# Substitutions in a nanobody against a DUF4258 domain-containing protein

The target is a DUF4258 domain-containing protein: MIYFQVKTPLGFFVSTTRAYWNRIITLKHPSMRGSEDNVQKTLSYPDEIRRSRQDKNVLLFYKRYGSIFICVVIRWHNNRGFIITTYKTTKIKEGESIWQK

The starting nanobody, numbered sequentially along its chain: QVQLQESGGGLVQAGGSLRLSCAVSGSFFFINNMGWYRQAPGKQREFVASINFIEDTEYRDSVKGRFTISRDNAKNTVYLQMNSLKPEDTAVYYCNAKIVPSRRQPDLYEYWGQGTQVTVSS

Here is the predicted structure of the unmutated complex.
Amino acid sequence: MIYFQVKTPLGFFVSTTRAYWNRIITLKHPSMRGSEDNVQKTLSYPDEIRRSRQDKNVLLFYKRYGSIFICVVIRWHNNRGFIITTYKTTKIKEGESIWQK
Amino acid sequence: QVQLQESGGGLVQAGGSLRLSCAVSGSFFFINNMGWYRQAPGKQREFVASINFIEDTEYRDSVKGRFTISRDNAKNTVYLQMNSLKPEDTAVYYCNAKIVPSRRQPDLYEYWGQGTQVTVSS
């Protein structure tokens, strides 16, 4: 069951489920608890999108929020995306840039 | 507006090669997917090959190993290298693309070229 879904600037939707979102905020990145709106905004209005050098089906969406970035990592397949993880970071170092605002 | 223009079609003998090109021009924001379809007289239009923005490719089984799709993102152009051509490959080849035409409405729209004739004689 979809928790939220957003259209990206690349013309495809990205989604997550409540169960998977809860796994992110409880096991992977607790600092992202309550950041659903910012995650959706990062996917809809990113500053930059990068492709993982290790897995070309993995994209990283970055958006600046003051002194930090939010990164939303997705897996793309069949013109749809699914959130793998998300976190806050001070630097953008992962991947090859494929889109900038 | 977005326009797709094919080139490189023509007449070739069986066993020969052709390279089709399709250039995307006009005002657009992002090209998600590009590909080729073909239609022979009296037949339905059929998929030939596609390549997406992460360069994953897909081919119709009957052309696999003979045709190669590629794209040049700097030129917004997709190519179809057709080798070992057969009379069965005779068709009008249409360029297809799925494009986000503007930043304000990031929806995917499908665009088609006018087609280029490929004729393979025996």

All structures and binding effects described here are computed predictions, not measurements.

Mutant 1. Problem: In the computational model, does N52D tighten or loosen the complex with the target? Solution: It loosens the modelled complex. N52, in the binder's CDR2 loop, rests against target W76, and with aspartate there the binder has no reliable placement. The two side chains are similar in shape, so the cost may come from putting a negative charge against an aromatic ring. The starting design remains the current lead.

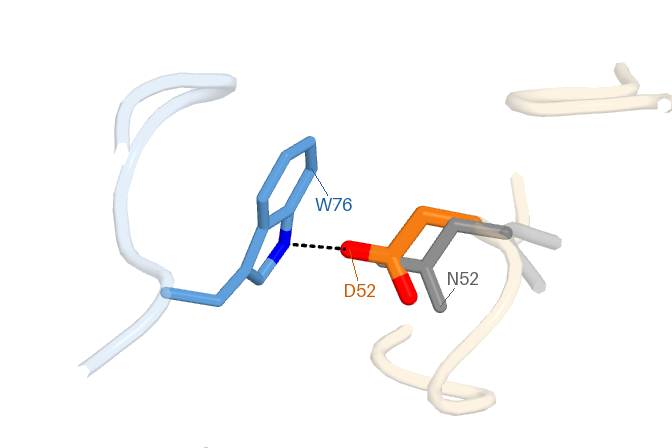
N52D beside target W76, with the old side chain in gray, the new one in orange and the target residue in blue. The close-ups each come from a single predicted structure, whose polar contacts are dashed; the text counts only contacts that most of the models share.

Mutant 2. Problem: Would the binder bind better or worse after F30L? Solution: Worse, according to the prediction. F30 in CDR1 lies against target L10, while the mutant's contacts are uncertain. Leucine is still hydrophobic, but it may cover this spot less fully than a broad, flat ring. F30 stays.

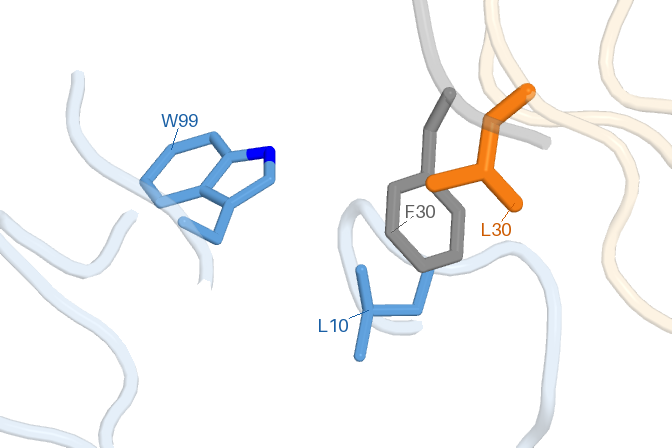
F30L with target L10 and W99.

Mutant 3. Problem: How does N32D+F53I change affinity for the target? Solution: It is predicted to lower it. In the current lead, N32 in CDR1 hydrogen-bonds to target N79 and the backbone of target L10. F53 in CDR2 sits in a hydrophobic pocket made of target L10, F12, L59, W76 and I98. The mutant yields no dependable structure. Aspartate lacks asparagine's hydrogen-bond donor and isoleucine lacks the ring, so either could be responsible, and neither is kept.

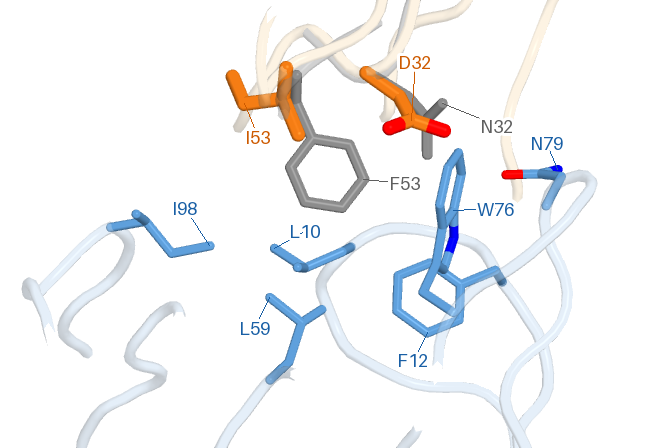
N32D+F53I laid onto the earlier design's pose, with target L10, F12, L59, W76, N79 and I98.

Mutant 4. Problem: Is F53L likely to make the binder stickier toward the target? Solution: No, it is expected to be less sticky. This time position 53 changes alone, and the binder again cannot be placed with confidence. Phenylalanine reaches target L10, F12, L59, W76 and I98 all at once, and the smaller leucine plausibly leaves part of that pocket empty. The current lead keeps F53.

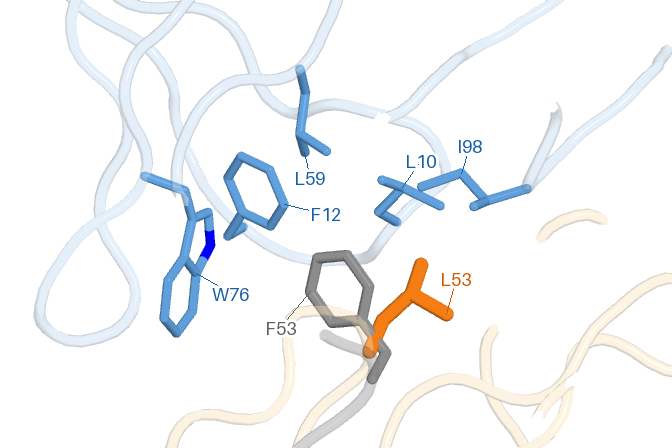
F53L among target L10, F12, L59, W76 and I98.

Mutant 5. Problem: Does D56N tighten or loosen the modelled complex? Solution: It tightens the modelled complex. Binder D56, in CDR2, forms a salt bridge with target K56, and asparagine replaces this with a hydrogen bond to the same lysine. That exchange does not obviously explain the gain. One possibility is that a neutral amide sheds its surrounding water more cheaply than a carboxylate while still offering a polar contact. This mutant becomes the current lead.

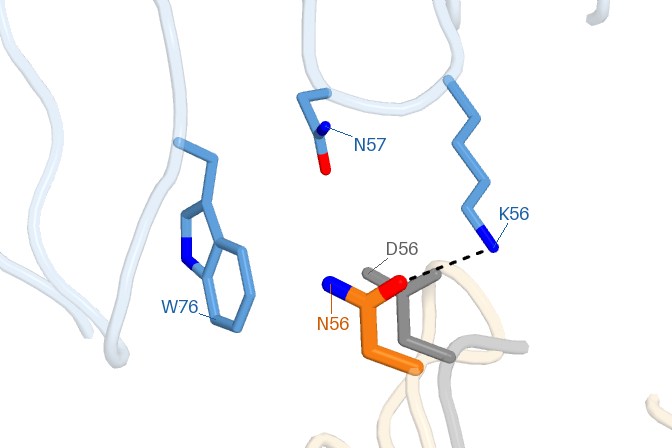
D56N with target K56, N57 and W76.

Mutant 6. Problem: Would binding be better or worse after R103D? Solution: Far worse, in the model. In the current lead, R103 in CDR3 leans on target K101, and the mutant settles into no clear arrangement. An acid near a lysine might seem attractive, but the existing contact is one of packing, which the short aspartate may be unable to supply. R103 is retained.

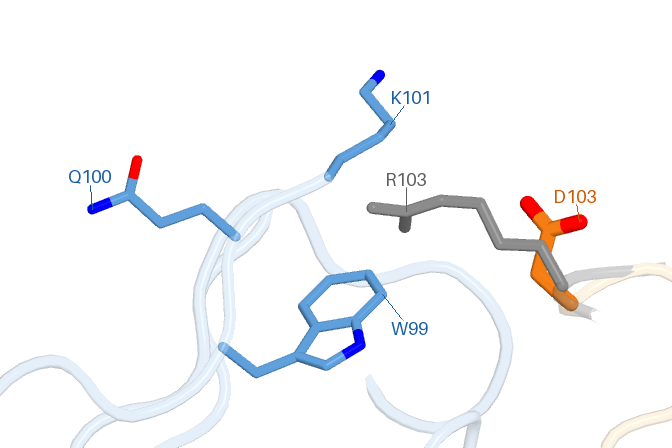
R103D with target W99, Q100 and K101.

Mutant 7. Problem: What does N52F+R103F do to affinity for the target? Solution: It sharply lowers predicted affinity. The substitutions replace the CDR2 residue touching target W76 and the CDR3 residue touching target K101, and where the new rings would sit is unresolved. Position 52 may lack room for phenylalanine, or position 103 may need arginine's reach and flexibility. The effects cannot be separated, and both substitutions are dropped.

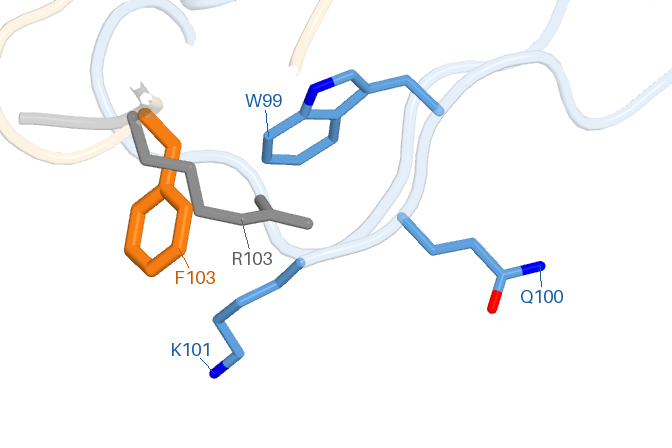
R103F laid onto the earlier design's pose, with target W99, Q100 and K101.

Mutant 8. Problem: Should F53L+L108R make the binder stickier? Solution: No, it is predicted to be much less sticky. F53 fills the target's hydrophobic pocket and L108 in CDR3 lies over target G11, but neither replacement can be located reliably. F53L is already unfavorable alone in the starting design. A long, charged arginine over target G11 may add to the harm, though this pair does not establish that. The current lead stands.

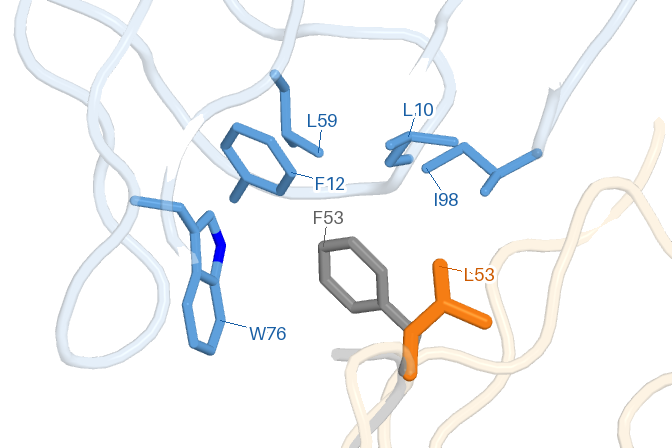
F53L laid onto the earlier design's pose, with target L10, F12, L59, W76 and I98.

Mutant 9. Problem: In the model, does I54V tighten or loosen the complex? Solution: It greatly loosens the computed complex. I54 in CDR2 nestles against target R51, N57 and W76, whereas the valine mutant has no trustworthy binding geometry. Valine is only one carbon smaller, which suggests that this site depends on the side chain reaching far enough. The substitution is discarded.

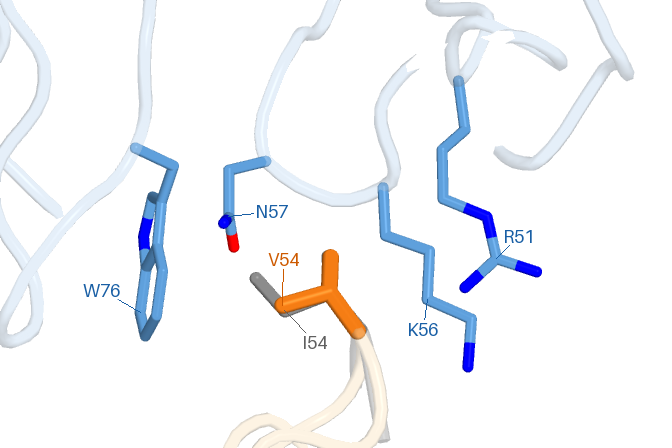
I54V with target R51, K56, N57 and W76.

Mutant 10. Problem: Would the binder hold on better or worse after F53L+D107S? Solution: Much worse, by prediction. Besides removing the ring from the target's pocket, this mutant removes the charge of D107 in CDR3, which forms a salt bridge with target K7. No convincing complex emerges. Both losses could matter, but serine's share is unknown, and neither substitution goes forward.

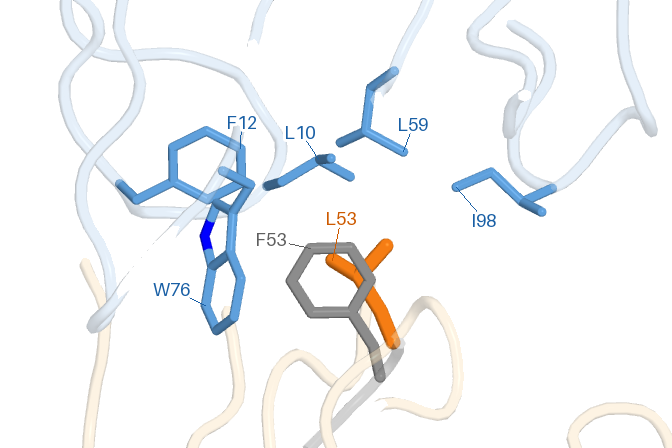
F53L surrounded by target L10, F12, L59, W76 and I98.

Mutant 11. Problem: How does I54E change affinity for the target? Solution: It lowers the expected affinity a great deal. Glutamate could in principle pair with target R51, but the model gives no firm placement to support that. Isoleucine offers a nonpolar surface to target R51, N57 and W76, and a carboxylate is probably a poor replacement, especially beside the tryptophan. The current lead is unchanged.

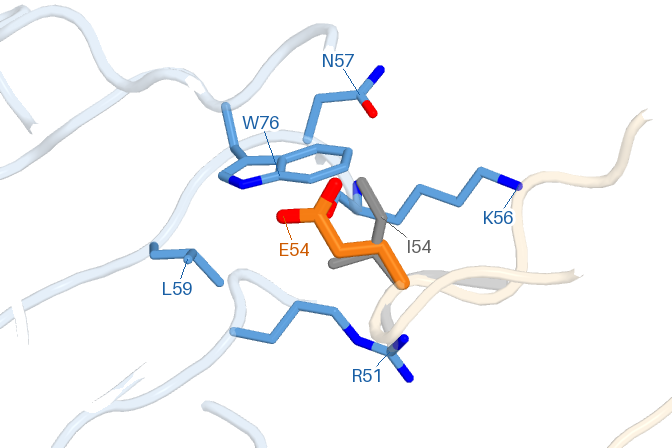
I54E laid onto the earlier design's pose, with target R51, K56, N57, L59 and W76.

Mutant 12. Problem: Is I54V+R103K likely to make the binder stickier? Solution: No, the model makes it far less sticky. The contacts of I54 with target R51, N57 and W76, and of R103 with target K101, give way to an uncertain interface. I54V alone causes a large drop in the same lead and could account for this one, so little is learned about lysine at 103. Both are set aside.

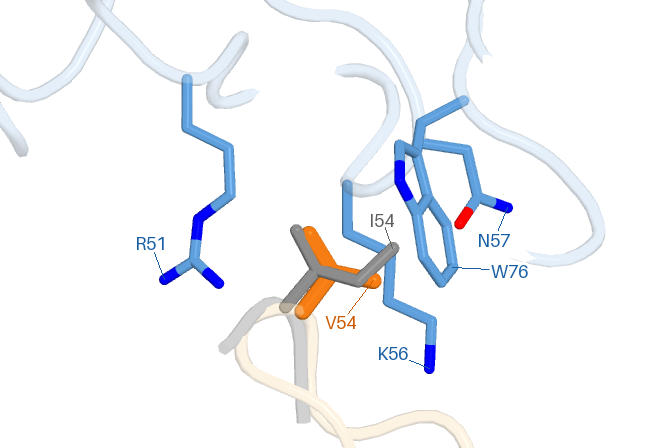
I54V near target R51, K56, N57 and W76.

Mutant 13. Problem: Does I54L tighten or loosen the computed complex? Solution: It is predicted to tighten it. Leucine keeps the packing against target R51 and W76 and gives up the contact with target N57, and a backbone hydrogen bond now links this position to R51. Leucine has the same nonpolar bulk as isoleucine but branches farther from the main chain, which may let the loop settle into that bond. I54L joins D56N in the current lead.

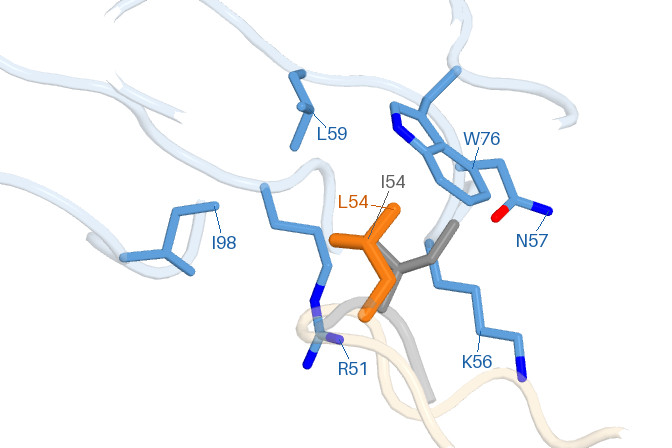
I54L with target R51, K56, N57, L59, W76 and I98.

Mutant 14. Problem: Would the binder bind better or worse after D107I? Solution: Far worse, the model predicts. Isoleucine cannot form the salt bridge that D107 makes with target K7, and the binder's position becomes doubtful. Because position 107 changes alone here, the result suggests that the charge pair matters, although a bulky branched residue might also disturb CDR3. D107 stays.

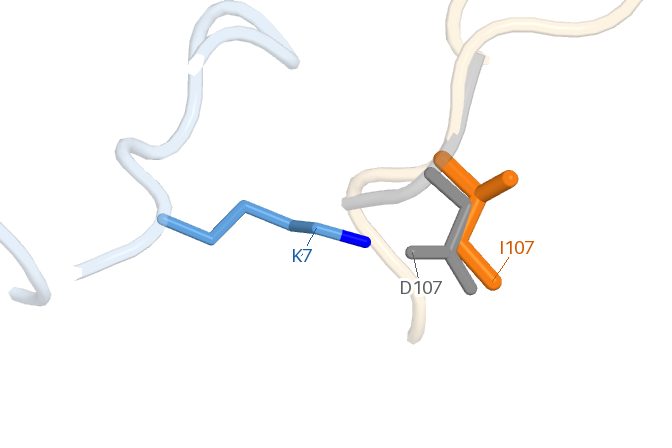
D107I beside target K7.

Mutant 15. Problem: How does F29A+E55D change affinity for the target? Solution: It raises predicted affinity greatly. F29 in CDR1 rests on target W99, whereas alanine makes no lasting contact. E55 in CDR2 only grazes target K56, whereas the shorter aspartate forms a salt bridge with target R51. Binder R103 now lies against target W99 and hydrogen-bonds to the backbone of target Q100, perhaps using room freed by the missing ring. Binder framework residue R71 also comes close to target R51, a potentially repulsive pairing. Neither substitution is tested alone, so the gain belongs to the pair, and both enter the current lead.

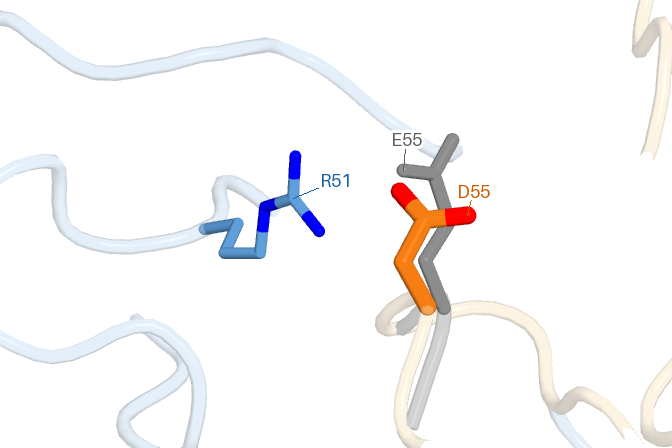
E55D beside target R51.

Mutant 16. Problem: Is F53Y likely to make the binder stickier toward the target? Solution: No, it is computed to be far less sticky. Tyrosine still touches target L10 and I98 but loses F12, L59 and W76, and the hydrogen bond from binder N32 to target N79 disappears too. The pocket seems to have no place for the added hydroxyl, which may push the ring out of position. F53 is kept.

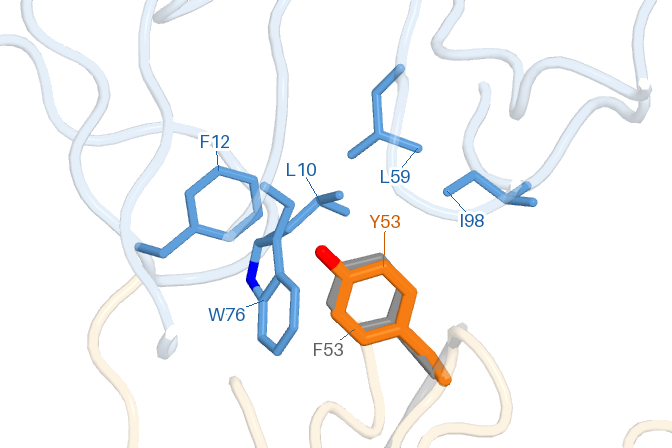
F53Y with target L10, F12, L59, W76 and I98.

The best design overall carries F29A+I54L+E55D+N56 in place of the starting residues, the last from D56N. Its interface is modelled with confidence, and it is predicted to bind far better than the starting nanobody.

Its sequence: QVQLQESGGGLVQAGGSLRLSCAVSGSFAFINNMGWYRQAPGKQREFVASINFLDNTEYRDSVKGRFTISRDNAKNTVYLQMNSLKPEDTAVYYCNAKIVPSRRQPDLYEYWGQGTQVTVSS

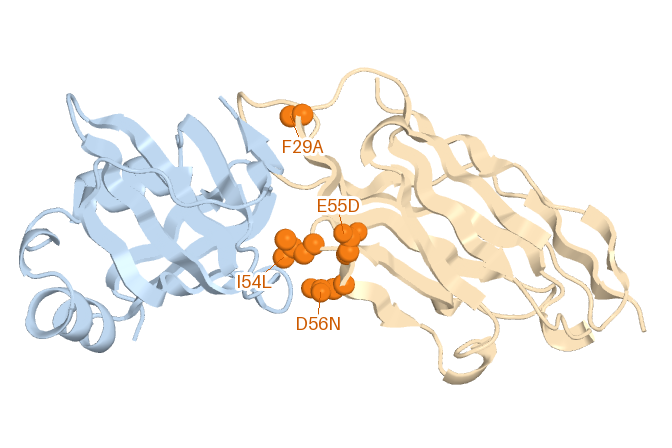
The whole final complex, with the target in pale blue, the binder in pale orange and the side chains that differ from the start as orange spheres.

For this target, the predictions favor a phenylalanine at binder position 53, seated among target L10, F12, L59, W76 and I98. Next to it, they favor leucine at 54 against target R51 and W76, and a neutral amide at 56, which in the final design hydrogen-bonds to target K56 and N57. A short acid at 55, paired with target R51, is favored in combination with alanine at 29.

The other loops extend the interface. In CDR1, the ring of F30 covers target L10, while the amide of N32 bonds to target N79 and the L10 backbone. In CDR3, the long R103 reaches target W99 and Q100, acidic D107 pairs with target K7, P106 lies along target K7, T8 and P9, and L108 covers target G11.

The predictions argue against shrinking the ring at 53 or adding a hydroxyl to it, shortening or charging position 54, placing aspartate at 52 or 103, using leucine at 30, and trading the acid at 107 for a hydrophobic residue. Even substitutions that look conservative can shift predicted binding a long way here, so exact shape deserves as much attention as chemical class.